Designing a minibinder for the UPF0102 protein HKN72_15605

The surface in question is a set of beta strands and neighbouring loops on HKN72_15605, a UPF0102 protein from a Gemmatimonadota bacterium. A helical minibinder of 64 residues covers it. The structures and every effect on binding are a model's informed guesses, computed rather than measured.

Target sequence: MSKSPSKPADRTRPDVVPFPPHDLGAWGETTAARRLVSDGWAIVERNLCWGRREIDLVVRRGSLLAFVEVKTRSCAGFGGPEGAVTWKKRREIEAVARAYLARHPGLDLDIRFDVIAIVCDVRRRVLSYVHIEGAWRPDA

Starting binder: MSEEEIRRIFERLMRLLVRGYDPKDPRSRRRVRRLLRQLPPEARRLFIRAWPGELGELGREMMQ

In silico complex, binder last:
């Protein structure tokens, strides 16, 4: 990567055409964030990290706080072979959520874990967008 | 089949894949296969191309 012009943390990035086509995950997260805002959600966190674990989006609408994993696929097979959200991934997301809530005591919020699944074509047109509310519950 | 009907089947499939599709479980595979067969061939191929890792062997089987 030493010859790549796209190194982060440098002010030269704003003038460059954004991400190449194979960065489907980042495109999908941005797409989900825009749709959530359009649907009345506030984006509270993006890429919320705890250790090596990460939640793609944390969103709020009224008293509901949702921890959202975004899965994005291209009809051309781009975006990798990742399967359904596994037991291990679910536990990781729950751990990050627990750490987040411990840092924000006193909030009287309903907590939910959601998945947004996106299918697009090779030109990044959205062919299907599904917001799966309450995709799982802790200890399920 | 209308676009709305196709979209509804896509959504049911995506929910199954997210919530617990198990490619090693024949019952799980039969459920997904049944939904895929309801799609017109073009829509079926499009969905399978979008979810190759999740569908696994079932997806390869149904691309014929």
């Amino acid at each position: 990567m030493s010859k790549s012009p796209s190194k982060p943390a440098d002010r030269t990035r704003p003038d460059v055409v954004p991400f190449p086509p194979h960065d489907l995950g980042a495109w999908g997260e941005t797409t989900a964030a825009r749709r959530l805002v359009s649907d009345g959600w506030a984006i509270v966190e993006r890429n919320l990290c705890w250790g090596r674990r990460e939640i793609d989006l944390v969103v709020r609408r009224g008293s509901l706080l949702a921890f959202v994993e975004v899965k994005t696929r291209s009809c051309a097979g781009f975006g990798g072979p990742e399967g359904a959200v596994t037991w291990k991934k679910r536990r990781e997301i729950e751990a990050v959520a627990r750490a987040y809530l411990a840092r924000h005591p006193g909030l009287d919020l309903d907590i939910r874990f959601d998945v947004i699944a996106i299918v697009c074509d090779v030109r990044r047109r959205v062919l299907s967008y599904v917001h799966i509310e309450g995709a799982w519950r802790p200890d399920a | 089949m209308s676009e709305e009907e196709i979209r509804r089947i896509f959504e049911r499939l995506m929910r199954l894949l997210v919530r617990g599709y198990d490619p090693k479980d024949p019952r799980s595979r039969r459920r997904v296969r049944r939904l895929l067969r309801q799609l017109p061939p073009e829509a079926r191929r499009l969905f399978i191309r979008a979810w190759p890792g999740e569908l696994g062997e079932l997806g390869r089987e149904m691309m014929q």

Each trial mutates the binder and compares the variant with the working design, the best one so far.

1. Does L17M/L46F reduce the binder's affinity for the target? Prediction: yes, it reduces it. L17, in helix 1, only grazes the target's A84, while L46, in helix 3, rests against the target's C75 and L127. The variant cannot be placed reliably on the target. A rigid ring may fit poorly where L46 sits, but the two mutations cannot be judged separately. We keep the starting design.

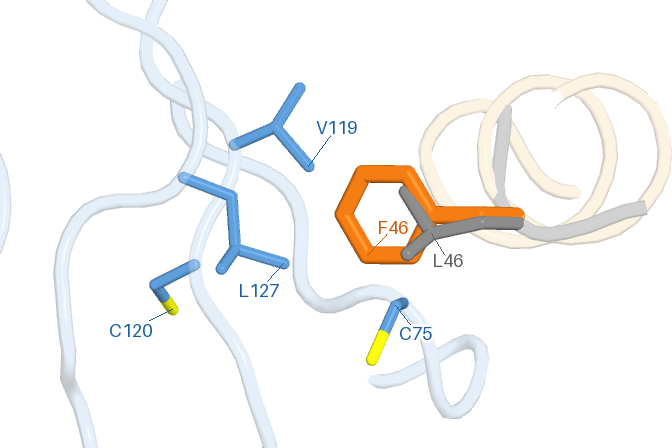
L46F overlaid on the earlier pose near target C75, V119 and L127, with the old side chain gray, the new one orange and target residues blue. Here and below, any dashes link polar atoms that lie close in one sampled model; some don't hold up in repeat predictions, and the text doesn't count them.

2. Does binding get worse or better with M14K? Prediction: worse, most likely. M14, in helix 1, lies across the target's A117, S128 and V130, and with lysine no dependable pose emerges. Burying a charge against this largely nonpolar patch probably costs too much, so the methionine stays.

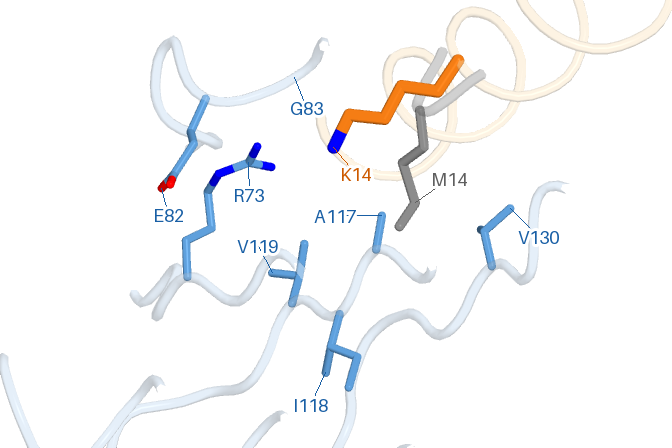
M14K with target residues including R73, A117, V119 and V130.

3. Is G53S a poorer binder than the working design? Prediction: no, an equivalent one. G53, in the loop after helix 3, has no lasting contact, and serine just brushes the target's G83 and A84. Elsewhere, binder E3 gains a salt bridge to target R125, and binder F10 meets target S128. These bring no clear advantage, and we keep glycine.

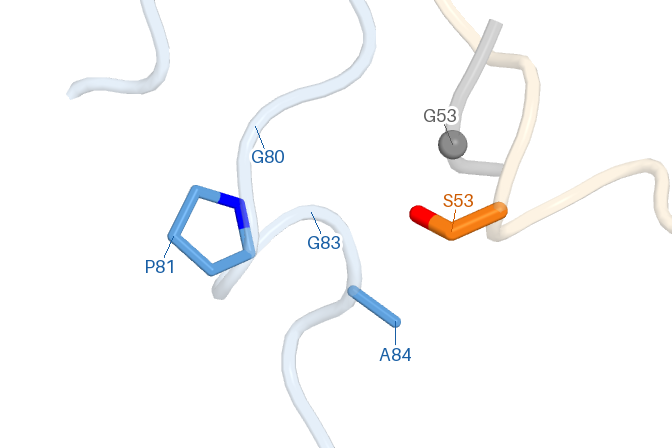
G53S beside target G80, P81, G83 and A84.

4. Does R19N leave the target bound more firmly? Prediction: yes, more firmly. R19, in the loop after helix 1, hydrogen bonds to the target backbone at E133 and G134. Asparagine gives that up for light contact with the target's R90, A135 and W136, while binder F10 gains contact with target S128 and binder W51 with target K71. Perhaps a short, neutral side chain settles more easily near the positive R90. R19N enters the working design.

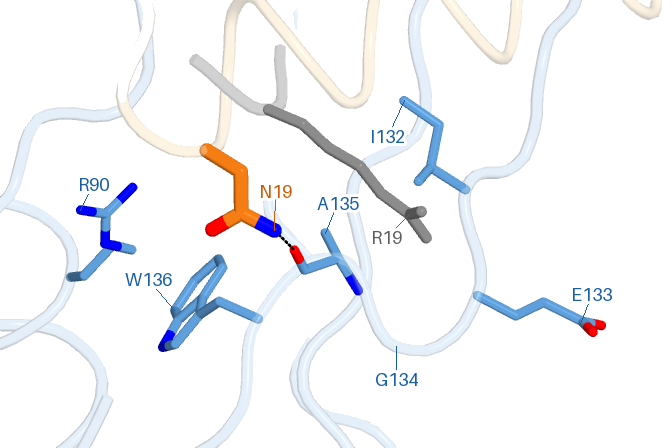
R19N with target R90 and I132 through W136.

5. In terms of binding, is V18L an improvement or a regression? Prediction: a regression. V18, in helix 1, sits against the target's V115, and the leucine variant has no well-defined placement. Both side chains are hydrophobic, so the likelier trouble is fitting a longer one into the interface as it now stands. We keep valine.

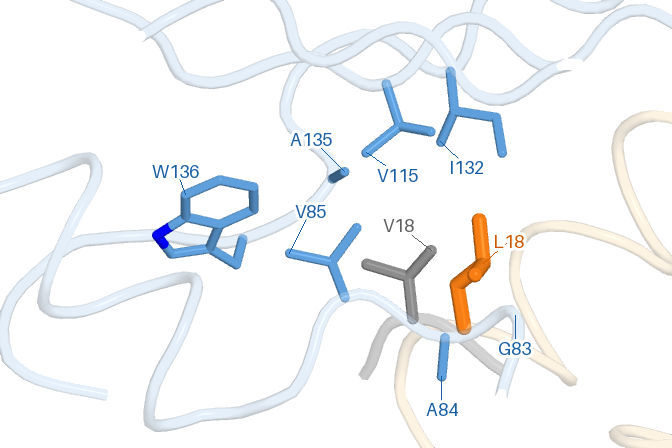
V18L among target V85, V115, I132, A135 and W136.

6. Does N19W/A50Q improve binding? Prediction: no, it makes binding far worse. N19 lightly touches the target's R90, A135 and W136. A50, in helix 3, nestles against target V119 and makes a backbone hydrogen bond to target R73. With both enlarged, the model finds no convincing complex. Crowding at either site could be responsible, and neither mutation is kept.

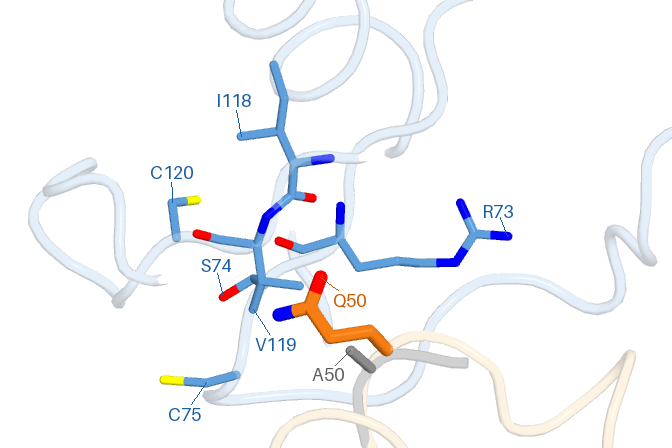
A50Q overlaid on the earlier pose near target R73, C75 and V119.

7. Does R49H reduce affinity for the target? Prediction: yes, it reduces it. R49, in helix 3, merely skims the target's G77, yet with histidine the binder's placement becomes uncertain. So faint a contact does not explain the loss. Arginine stays.

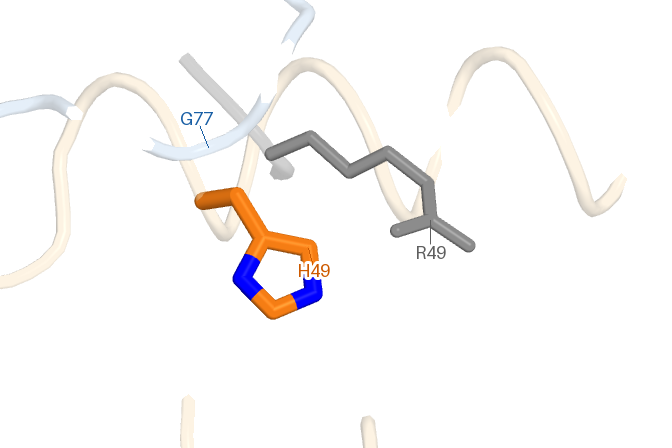
R49H near target G77.

8. Is binding worse or better with R15N? Prediction: much worse, most likely. R15, in helix 1, lies along the target's I132 and hydrogen bonds to the backbone of E133. The asparagine variant yields no reliable pose. Arginine offers a long carbon stem tipped with hydrogen bond donors, and asparagine is probably too short to do both jobs. We keep R15.

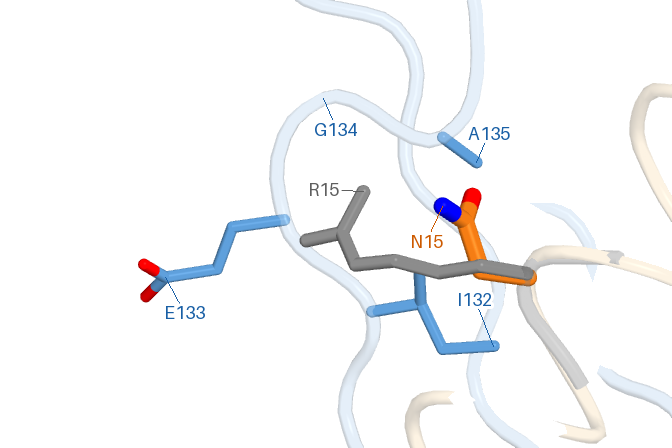
R15N overlaid on the earlier pose beside target I132 through A135.

9. Is E11V a poorer binder than the working design? Prediction: no, it is a better binder. E11, in helix 1, leans on the target's V130, and valine keeps that contact. Binder F10 now reaches V130 too, and binder R49 meets target F78. A nonpolar side chain presumably suits a valine neighbour better than a carboxylate does. The working design becomes E11V/R19N.

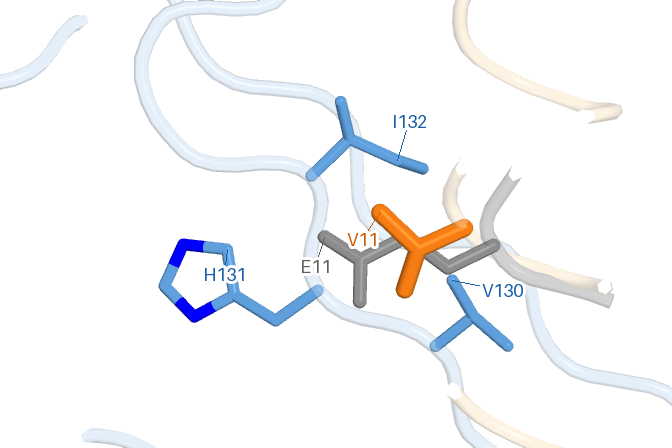
E11V beside target V130, H131 and I132.

10. Would E54Y hold the target more firmly? Prediction: no, less firmly. E54, in the loop after helix 3, forms a salt bridge with the target's R73. Tyrosine instead lies against the target's E82 and A84 and hydrogen bonds to the G83 backbone. These contacts apparently cannot make up for the lost charge pair, so glutamate stays.

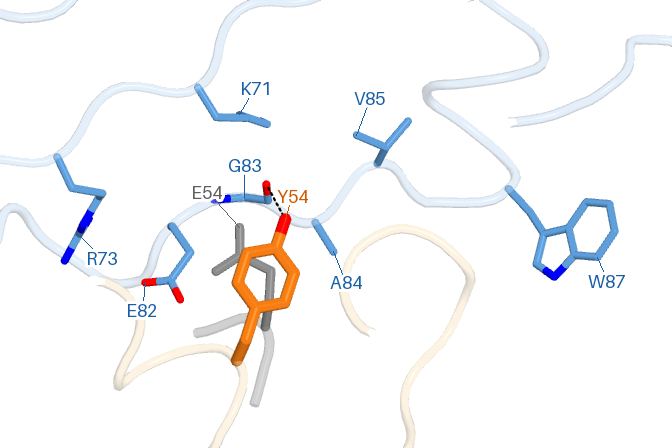
E54Y with target K71, R73, E82, G83 and A84.

11. Is V11I/R15A an improvement or a regression in binding? Prediction: a large regression. V11 contacts the target's V130, while R15 lies on target I132 and hydrogen bonds to the backbone of E133 and G134. The variant has no trustworthy pose. Trial 8 makes the loss of arginine the likelier cause, though isoleucine is not tested alone. Both mutations are dropped.

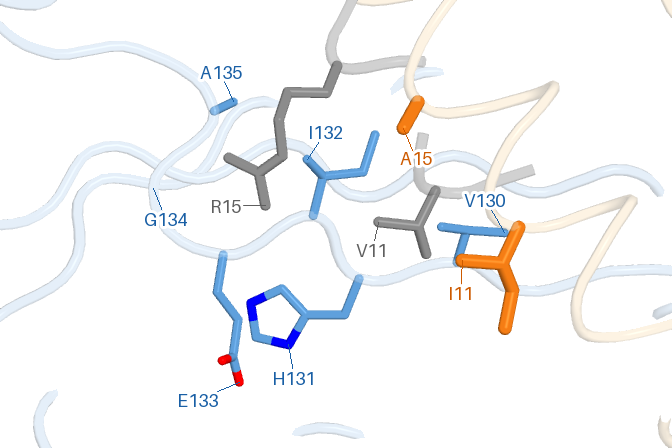
V11I/R15A along target V130 through A135.

12. Does L17V improve binding? Prediction: no, it makes binding worse. L17 has no persistent target contact in the working design, and valine only brushes target A84. Binder E54 gains a salt bridge to target K71 and a contact with G83, but binder F10 loses target V130 and binder R49 loses target F78. The effect seems indirect, perhaps because valine supports a helix less well. Leucine stays.

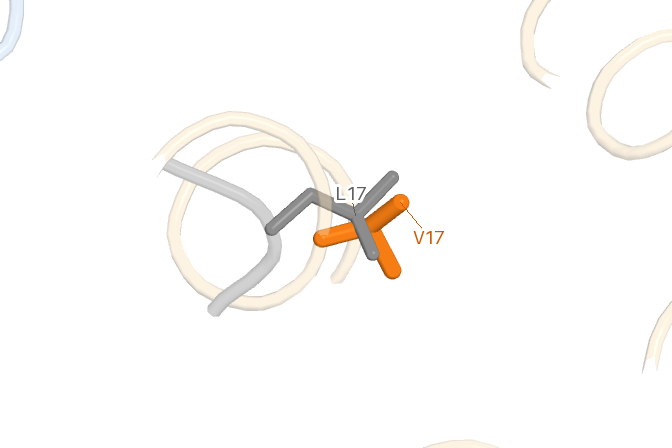
L17V, with the old binder overlaid on the new pose and no target residue close enough to draw.

13. Does G53L reduce affinity for the target? Prediction: no, it leaves it about as is. G53 now grazes the target's A84. Leucine rests on target P81, and binder E54 gains a hydrogen bond to the A84 backbone. As with serine, the position seems to accept a side chain without profiting from it. We keep glycine.

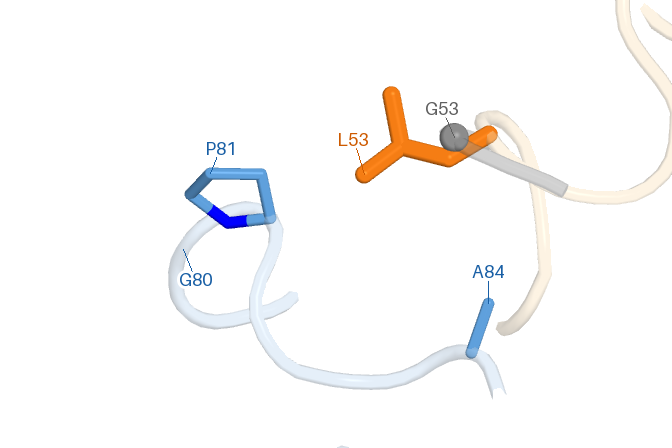
G53L near target G80, P81 and A84.

14. Does binding get worse or better with M14A/V18L? Prediction: far better, most likely. M14 contacts the target's A117 and I132, and alanine retains only I132. V18 sits on target V115, whereas leucine reaches target V85, A135 and W136 and makes a backbone hydrogen bond to R90. In helix 3, binder L46 gains target V119 and S128, and binder R49 gains target C75. In exchange, binder V11 loses target V130, and binder R15 loses target I132 and its bond to G134.

Recall that V18L alone is a predicted loss in trial 5. Shrinking residue 14, one helical turn away, may let the helix reseat and accommodate leucine. However, M14A is never tested alone and E11V has arrived since, so the credit goes to the pair in this setting. Both join the working design.

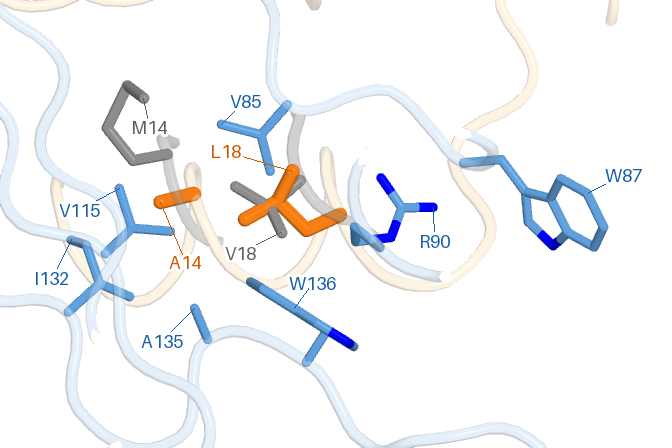
M14A/V18L with target V85, R90, V115, I132, A135 and W136.

15. Is E54R a poorer binder than the working design? Prediction: yes, a far poorer one. E54 now forms a salt bridge with the target's K71, lies against A84 and hydrogen bonds to the V85 backbone. With arginine, the complex cannot be modelled with confidence. Reversing the charge probably turns attraction to K71 into repulsion, so we keep glutamate.

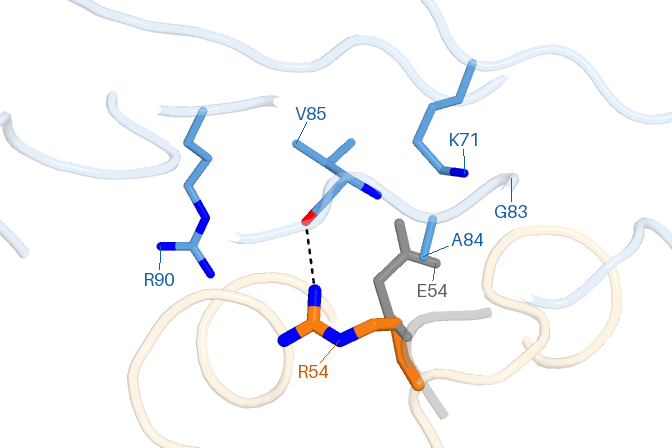
E54R near target K71, A84, V85 and R90.

16. Does R60Y leave the target bound more firmly? Prediction: no, about as firmly. Position 60, in helix 4, makes no consistent target contact with either side chain, which probably explains the indifference. Binder R15 regains its hydrogen bond to the target's G134 backbone, with no clear benefit. R60 stays.

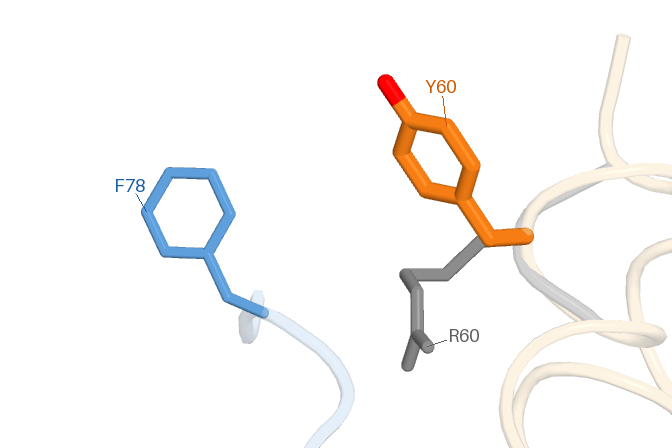
R60Y with target F78.

17. For binding, is L46W an improvement or a regression? Prediction: a large regression. L46 fits against the target's V119, L127 and S128, and the tryptophan variant finds no settled position. The large ring is probably too bulky here, a reading consistent with the phenylalanine variant in trial 1. Leucine stays.

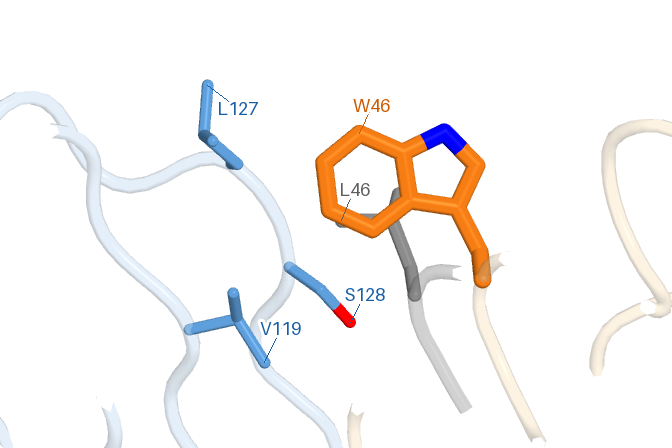
L46W beside target V119, L127 and S128.

The best design overall is that of trial 14, carrying E11V/M14A/V18L/R19N. It is predicted to bind far better than the starting design, and its interface is modelled with confidence.

Final binder: MSEEEIRRIFVRLARLLLNGYDPKDPRSRRRVRRLLRQLPPEARRLFIRAWPGELGELGREMMQ

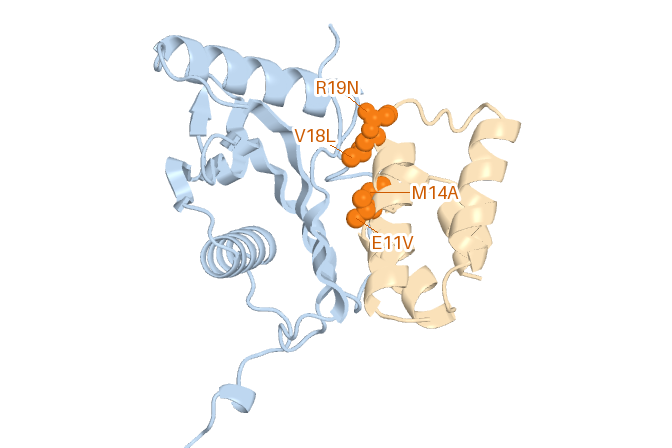
The whole final complex, with the target pale blue, the binder pale orange and side chains that differ from the start as orange spheres.

What does this target want from a binder? Along helix 1, the predictions favor a nonpolar face: F10 on the target's V130, V11 and a small A14 on the target's I132, and, together with that alanine, L18 against the target's V85, A135 and W136. Polar groups border this face. The binder's long R15 hydrogen bonds to the target's E133 backbone, and its short, neutral N19 bonds to the backbone of target A135 and R137.

Around helix 3, the predictions favor leucine at 46 against the target's V119, L127 and S128, arginine at 49 by the target's C75, and an acidic residue at 54 paired with the target's K71. Between them, binder A50 makes a backbone hydrogen bond to K71, binder W51 covers the target's K71, V115 and A117, and binder P52 meets the target's R73 and G79. Binder positions 53 and 60 tolerate the mutations tried but gain nothing clear.

The predictions argue against lysine at 14, a shortened side chain at 15, valine at 17, a bulky ring at 46, histidine at 49, enlarging 19 and 50 together, and giving up the negative charge at 54. They also favor judging neighbours on a helix jointly, since a residue that fits poorly in one setting may fit well in another.